Side-chain replacements in a minibinder directed at an Erysipelotrichaceae Nudix hydrolase

Target, a Nudix hydrolase domain-containing protein from Erysipelotrichaceae: MKALLKNPDGQFLCLHKTKDEAIGDASDSLYDLPGGRKEAKETMMQGLFREVVEETGIHIQTEQVQCVLDETEVTRKDQSKLYVFTYLVHIGKEKVQLSEEHDAYVWVTKDSQMINKLPIYIQNLIQLTYKKDGE

Starting design, a helical minibinder of 78 residues: HESPEERRRKIERLLRKALRKPSEEDPLLEEFRRLAREEGGFSKEQVREVNVALQNVLMRGVRDPDEIIRLVIRRVLQ

Predicted complex (target, then binder):
């Protein structure tokens, strides 16, 4: 599961992977969304909240989660398929405190100059938020 | 050629099968995908739409299987 965190200025948080974290990934932008896999003892929401705070220092609660935006198919290096839900989460103005796995972060909107340098799946998810808001 | 009503009934049947598994909320979405693959006639996009709808319904805390199915069908077959 992944979180698309939207701040009060309408910006979305993207994390930049460290060189070591990216080594096995040949196809790739180094940018990703906060998140990861749930543990066996957790619900999906519990895993989402834990991964977000671990990776960003941002605490989120159930009432901040707006919806599930999409399910994304990811092909792993072993050719197996992974299905990832992305949740839209509204947050306050928060300071980002990165874990060891990431070395930079950026706040973006659909109009940011770097939007086209982000992975396609992030671009598509951001576009989906504008469709849902305008409906 | 499948009618909209035949499609609705097929989705309802597969969701009910997936929901009969005891107490394991996390596998429900994987189970629907598996059942849809075995049944055939579902595109990847259609399976994705059902799973997104399912997760949105489950995230709101709905647990009654009949209500889950009703809400998922409503979201998918607008």
């Amino acid at each position: 599961m992944k979180a698309l965190l939207k701040n009060p200025d309408g910006q979305f948080l993207c994390l930049h992977k460290t060189k070591d974290e990216a080594i096995g990934d040949a196809s790739d932008s180094l940018y990703d969304l906060p998140g990861g896999r749930k543990e066996a003892k957790e619900t999906m929401m519990q895993g989402l909240f834990r991964e977000v705070v671990e990776e960003t220092g941002i605490h989120i609660q159930t009432e901040q989660v707006q919806c599930v935006l999409d399910e994304t198919e990811v092909t792993r290096k072993d050719q197996s398929k992974l299905y990832v839900f992305t949740y839209l989460v509204h947050i306050g103005k928060e300071k980002v405190q990165l874990s060891e796995e990431h070395d930079a972060y950026v706040w973006v909107t659909k109009d940011s100059q770097m939007i086209n340098k982000l992975p396609i799946y992030i671009q598509n998810l951001i576009q989906l938020t504008y469709k849902k808001d305008g409906e | 050629h499948e009618s909209p009503e035949e499609r609705r009934r097929k989705i309802e049947r597969l969701l009910r099968k997936a929901l009969r598994k005891p107490s394991e909320e996390d596998p429900l979405l994987e189970e629907f995908r598996r059942l849809a693959r075995e049944e055939g006639g579902f595109s990847k996009e259609q399976v994705r739409e059902v799973n997104v709808a399912l997760q949105n319904v489950l995230m709101r805390g709905v647990r009654d299987p009949d209500e889950i199915i009703r809400l998922v069908i409503r979201r998918v077959l607008q």

The site lay mainly on strands of the target, which presented acidic Asp70, Glu71 and Glu73 beside Val68, Tyr83, Phe85 and Tyr87, with Lys38, Met44 and Met45 nearby. The binder faced it with its second and third helices. All structures and binding outcomes here are computed predictions, with no affinity measurements behind them. Each variant was made from the working design, the best up to that point, and compared with it.

K44R and R48D changed two third-helix residues of the binder: Lys44, paired with target Glu73, and Arg48, which paired with target Asp70 and lay against Glu71. With both introduced, the predicted verdict was severe impairment. No reliable complex emerged. Aspartate probably faced repulsion from the acidic strand, although neither replacement was tested alone.

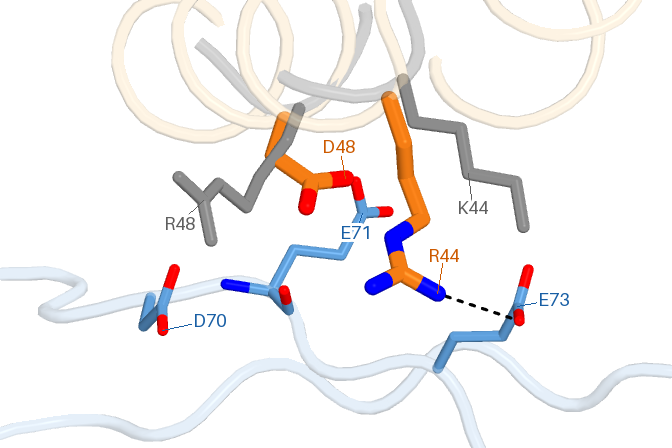
R48D and K44R near target Asp70, Glu71 and Glu73, with old side chains gray, new ones orange and target residues blue. Only one of the repeated predictions is pictured each time, with dashes for its possible hydrogen bonds; a bond that most other predictions lack is treated as absent in the text.

V52R replaced a third-helix valine that rested on target Asp70 and Glu71. With arginine there, the binder was predicted to rank far below the working design and could not be placed with confidence. Despite the nearby acids, the space may have been too tight for a long side chain.

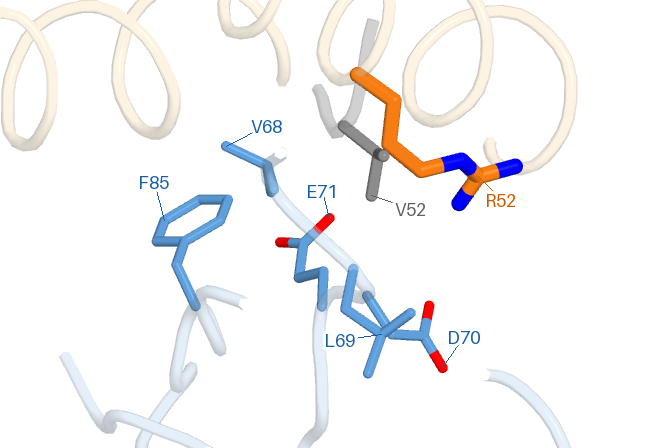
V52R beside target Val68, Asp70, Glu71 and Phe85.

D26F and V52S altered the same valine and the binder's second-helix Asp26, which formed a salt bridge with target Lys38. This variant showed a large loss in computed affinity. Its binding mode was uncertain. Serine may have filled the valine's space poorly, but the phenylalanine could also have contributed.

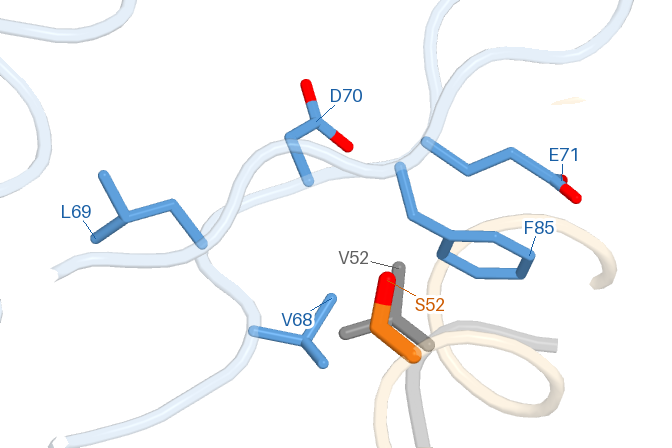
V52S beside target Val68, Asp70, Glu71 and Phe85.

M59S shortened a third-helix methionine lying among target Met45, Val65, Cys67 and Tyr87. The replacement sharply reduced predicted affinity and left no dependable pose. A small, polar serine presumably could not fill this largely hydrophobic patch.

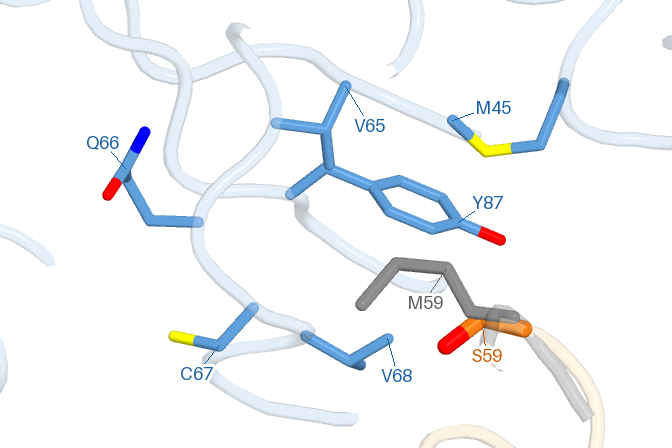
M59S, laid onto the earlier design's pose, with target Met45, Val65, Cys67 and Tyr87.

K44N changed the binder lysine that paired with target Glu73. The binder bearing it was predicted to perform like the working design, and it was not retained. Asn44 made no lasting contact, while binder Arg37 gained a hydrogen bond to target Tyr83. The salt bridge appeared dispensable or readily offset, pointing to R48D as the likelier cause of the earlier paired loss.

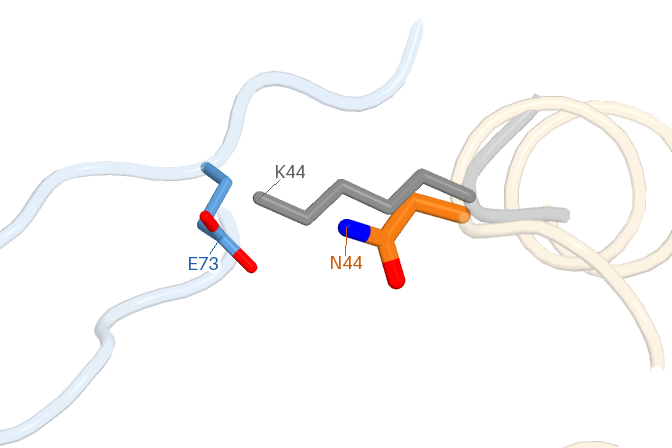
K44N near target Glu73.

R33K replaced a second-helix arginine that paired with target Glu71 and leaned on Tyr83. The computed call on binding was unfavorable. Lysine kept both interactions, so the contacts did not explain the loss. Arginine's flat guanidinium group may suit the aromatic ring better.

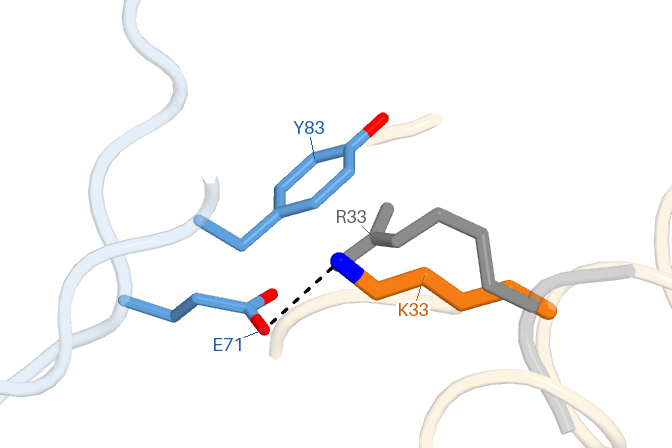
R33K with target Glu71 and Tyr83.

D26T and V52A again altered the binder residues touching target Lys38 and Asp70 and Glu71, respectively. The prediction for the pair was strongly impaired binding. No convincing complex was obtained. Alanine may have left a gap against the strand, though its effect was not separated from the threonine's.

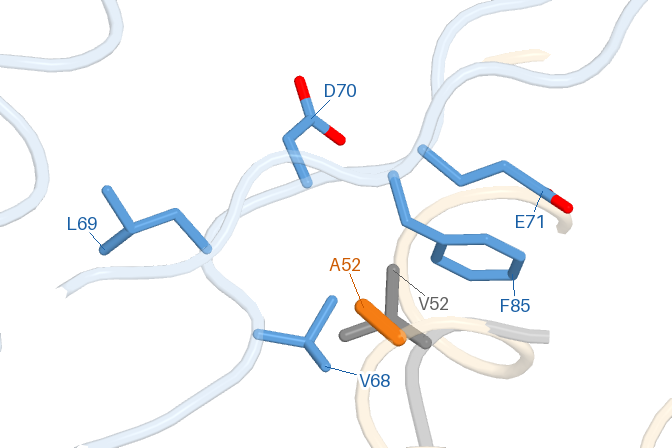
V52A beside target Val68, Asp70, Glu71 and Phe85.

N56W replaced a third-helix asparagine that touched target Val68 and hydrogen-bonded to its backbone. With tryptophan, the binder was expected to rank below the working design. The ring lay across target Gln66, Cys67 and Val68, but the hydrogen bond vanished and binder Met59 lost contact with Cys67. Added bulk apparently did not compensate for a polar bond to the backbone.

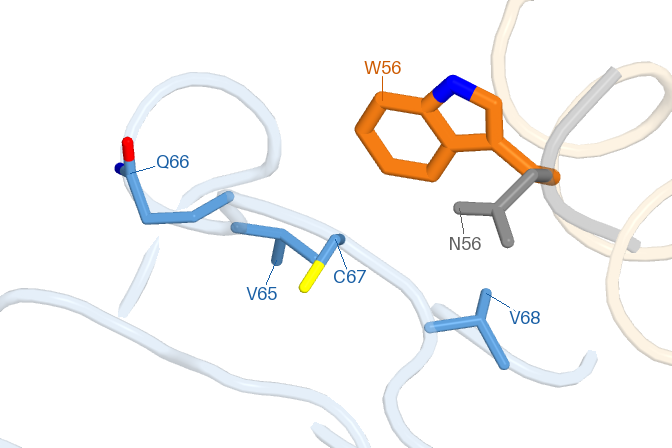
N56W along target Val65, Gln66, Cys67 and Val68.

D26N removed the charge from the binder's partner for target Lys38. This variant showed essentially no change in computed affinity and was not adopted. Asn26 only grazed target Lys38 and Met44, and binder Met59 lost contact with target Val65. The aspartate's salt bridge thus seemed to add little, making position 52 the likelier source of the paired losses.

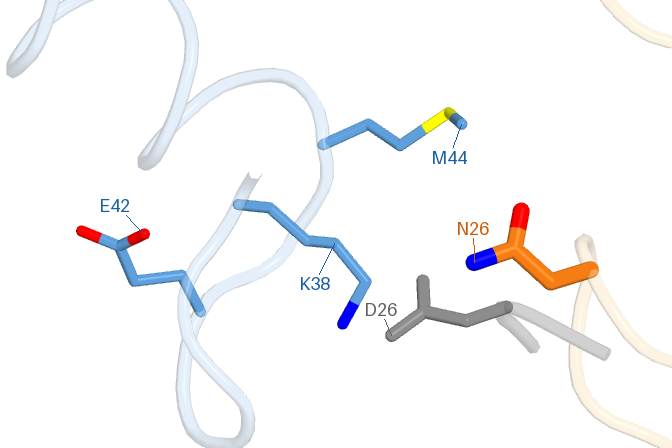
D26N near target Lys38, Glu42 and Met44.

R48F put an aromatic ring in place of the binder arginine that engaged target Asp70 and Glu71. The replacement lowered predicted affinity. Phe48 contacted target Glu71, Glu73 and Tyr83, while binder Lys44 and Asn56 gained packing on target Glu73 and Cys67, respectively. These gains seemingly did not repay the lost salt bridge to Asp70.

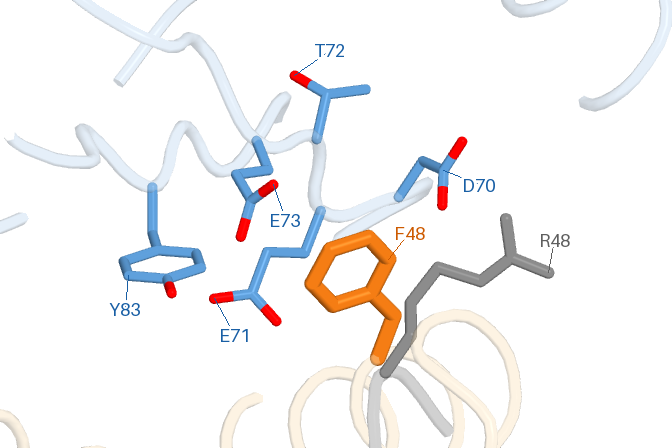
R48F among target Asp70, Glu71, Glu73 and Tyr83.

N51R replaced a third-helix asparagine that hydrogen-bonded to target Glu71 and touched Phe85. The binder bearing it outperformed the working design in predicted binding and took its place. Arg51 packed against both residues and formed a salt bridge with Glu71, probably a better match to the acid than a neutral amide.

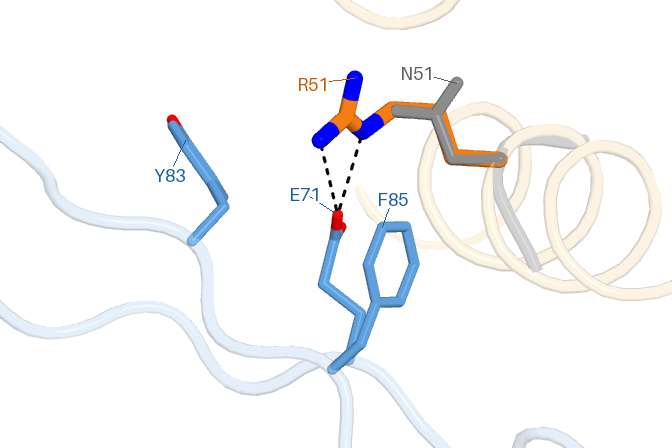
N51R with target Glu71, Tyr83 and Phe85.

R33A truncated binder Arg33, whose steady contact was now with target Tyr83. Its computed effect on binding was unfavorable. Alanine no longer engaged the target, and binder Arg51 lost its packing on target Glu71. Together with R33K, this suggested a preference for arginine itself against the tyrosine.

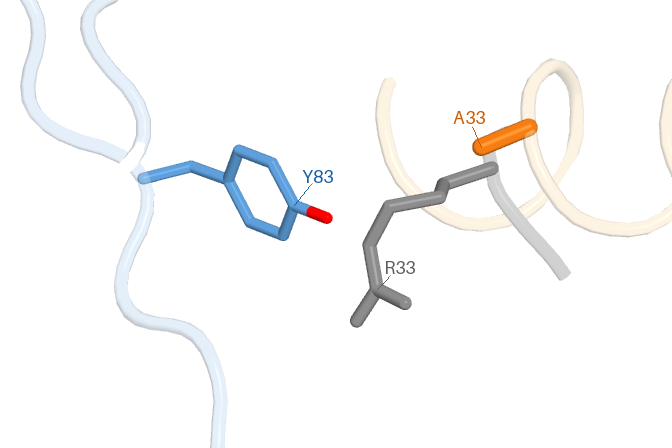
R33A near target Tyr83.

E25Q and R51V changed the binder's second-helix Glu25, which had no stable target contact, and Arg51, which engaged target Glu71 and Phe85. With both in place, binding was predicted to be greatly impaired. Gln25 stayed unengaged, and Val51 touched only Phe85. Losing the interaction with Glu71 was the likelier cause, though it was not isolated.

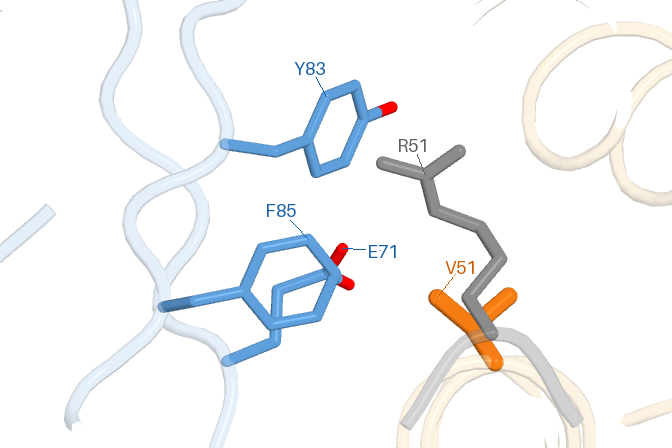
R51V with target Glu71, Tyr83 and Phe85.

R33M and V52N replaced the binder arginine on target Tyr83 and the valine now touching target Val68, Asp70 and Glu71. The binder was expected to rank far below the working design, and its placement was unresolved. Either change could have been responsible, since every earlier variant at either position had lowered predicted binding.

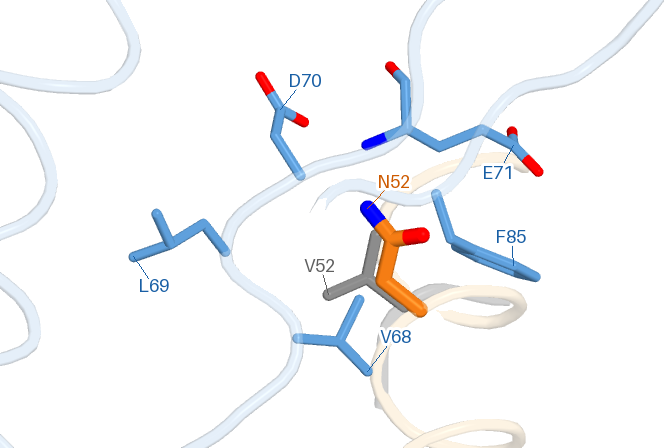
V52N, laid onto the earlier design's pose, with target Val68, Asp70, Glu71 and Phe85.

R51E reversed the charge of the binder residue contacting target Glu71 and Phe85. This variant showed a large loss in modelled affinity. No trustworthy pose was found, plausibly because the new carboxylate repelled Glu71.

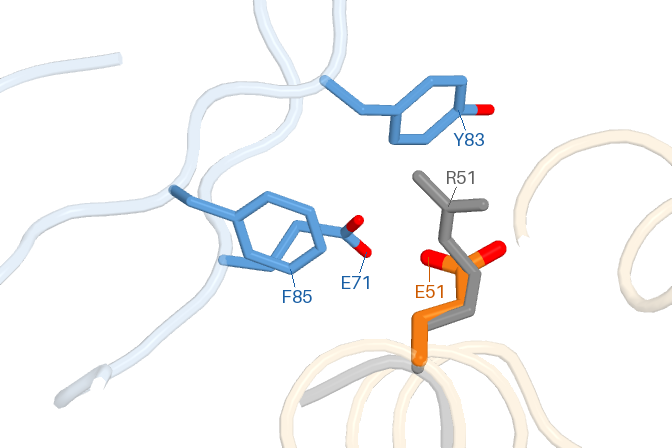
R51E, laid onto the earlier design's pose, with target Glu71, Tyr83 and Phe85.

D26E and Q55A changed binder Asp26, by now only brushing target Lys38 and Met44, and third-helix Gln55, which lay on target Val68, Phe85 and Tyr87 and hydrogen-bonded to the tyrosine. Together they enhanced predicted affinity, and both entered the working design. Glu26 reached Lys38 with packing and a salt bridge, while Ala55 kept only Val68 and Phe85. Binder Glu25 and Met59 gained contact with target Met44 and Met45, respectively, while binder Arg51 lost packing on target Glu71 and Val52 on target Val68. Glutamate's reach or a closer fit over alanine may have helped, but neither was tested alone.

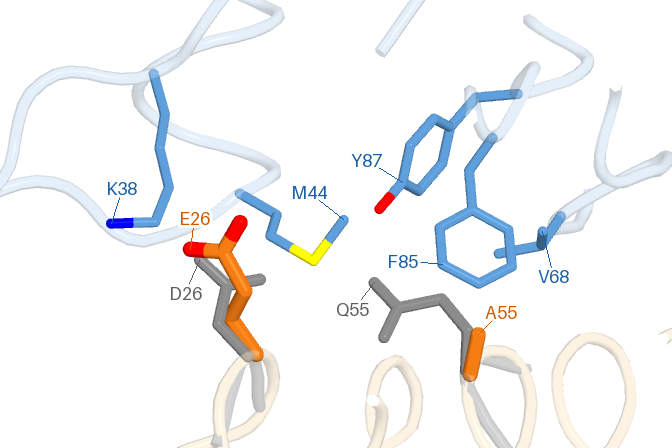
Q55A and D26E with target Lys38, Met44, Val68, Phe85 and Tyr87.

L14Y and E45D altered the binder's first and third helices at positions without steady target contacts. The binder bearing them was predicted to outperform the working design, and both were carried forward. Neither new residue engaged the target, and a salt bridge between binder Arg33 and target Glu71, seen in only some models, was lost. The contacts did not account for the gain.

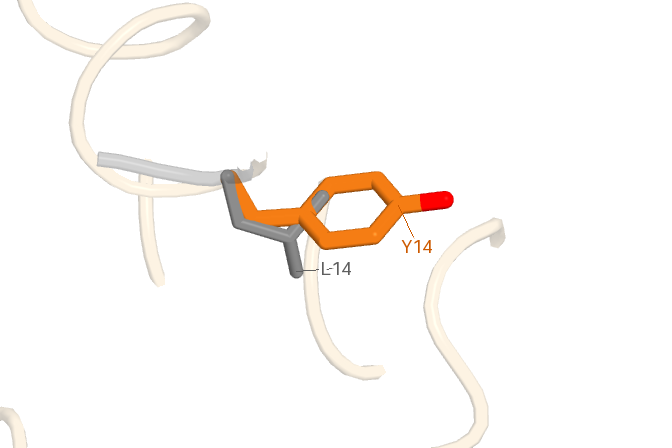
L14Y, with no target residue close enough to be drawn.

R13I and P22S changed a first-helix arginine and a loop proline of the binder, neither in steady contact with the target. The computed call on binding was neutral, and the pair was not kept. The new residues also made no stable contacts, consistent with little effect.

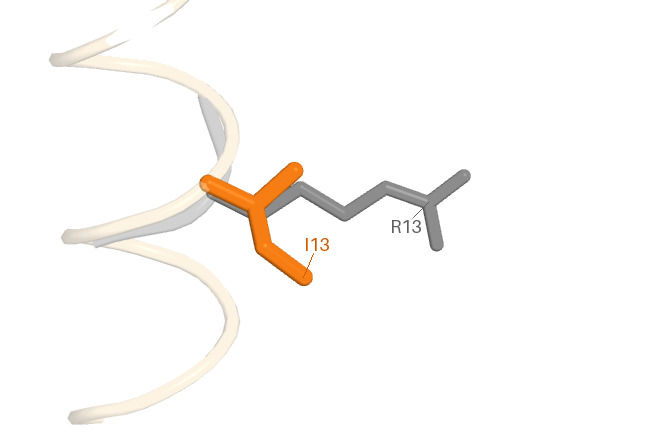
R13I, with no target residue close enough to be drawn.

E49R reversed the charge of a third-helix glutamate that had no persistent target contact. The predicted verdict was no appreciable change, and the working design stood. Arg49 found no partner, and binder Arg48 lost its packing on target Glu71. Positive charge apparently offered little without an acid to engage.

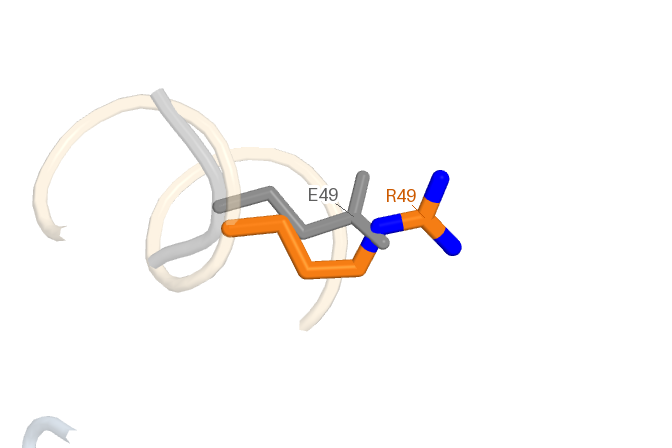
E49R, with no target residue close enough to be drawn.

The best design carried L14Y, D26E, E45D, N51R and Q55A. It ranked far above the starting design in predicted binding, with a confidently modelled interface.

Its sequence was: HESPEERRRKIERYLRKALRKPSEEEPLLEEFRRLAREEGGFSKDQVREVRVALANVLMRGVRDPDEIIRLVIRRVLQ

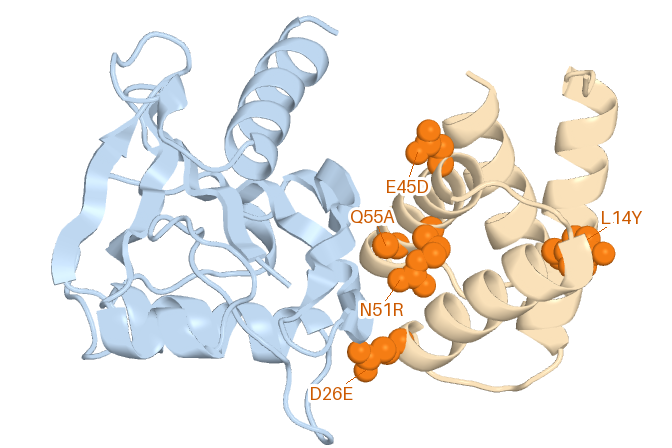
The final complex, with the target pale blue, the binder pale orange and side chains that differ from the start as orange spheres.

Overall, the predictions favored a binder whose third helix matched the target's acidic strand with arginines, at 48 for Asp70 and at 51 for Glu71 and Phe85. They also favored a compact valine at 52 against the strand, asparagine at 56 for the Val68 backbone, and methionine at 59 in the patch around target Met45 and Tyr87. On the second helix, arginine was preferred at 33 against target Tyr83. Glutamate at 26, reaching target Lys38, and alanine at 55, over target Val68 and Phe85, were favored as a pair. Binder Leu29 on target Phe85 and binder Arg60 at the target Gln66 backbone also contributed contacts but were never varied, while the lysine at 44 appeared optional.

The predictions argued against acids at binder positions 48 and 51, any tested departure from valine at 52, and a small polar residue at 59. Aromatic rings at 48 or 56, which traded a salt bridge or hydrogen bond for more packing, were also disfavored.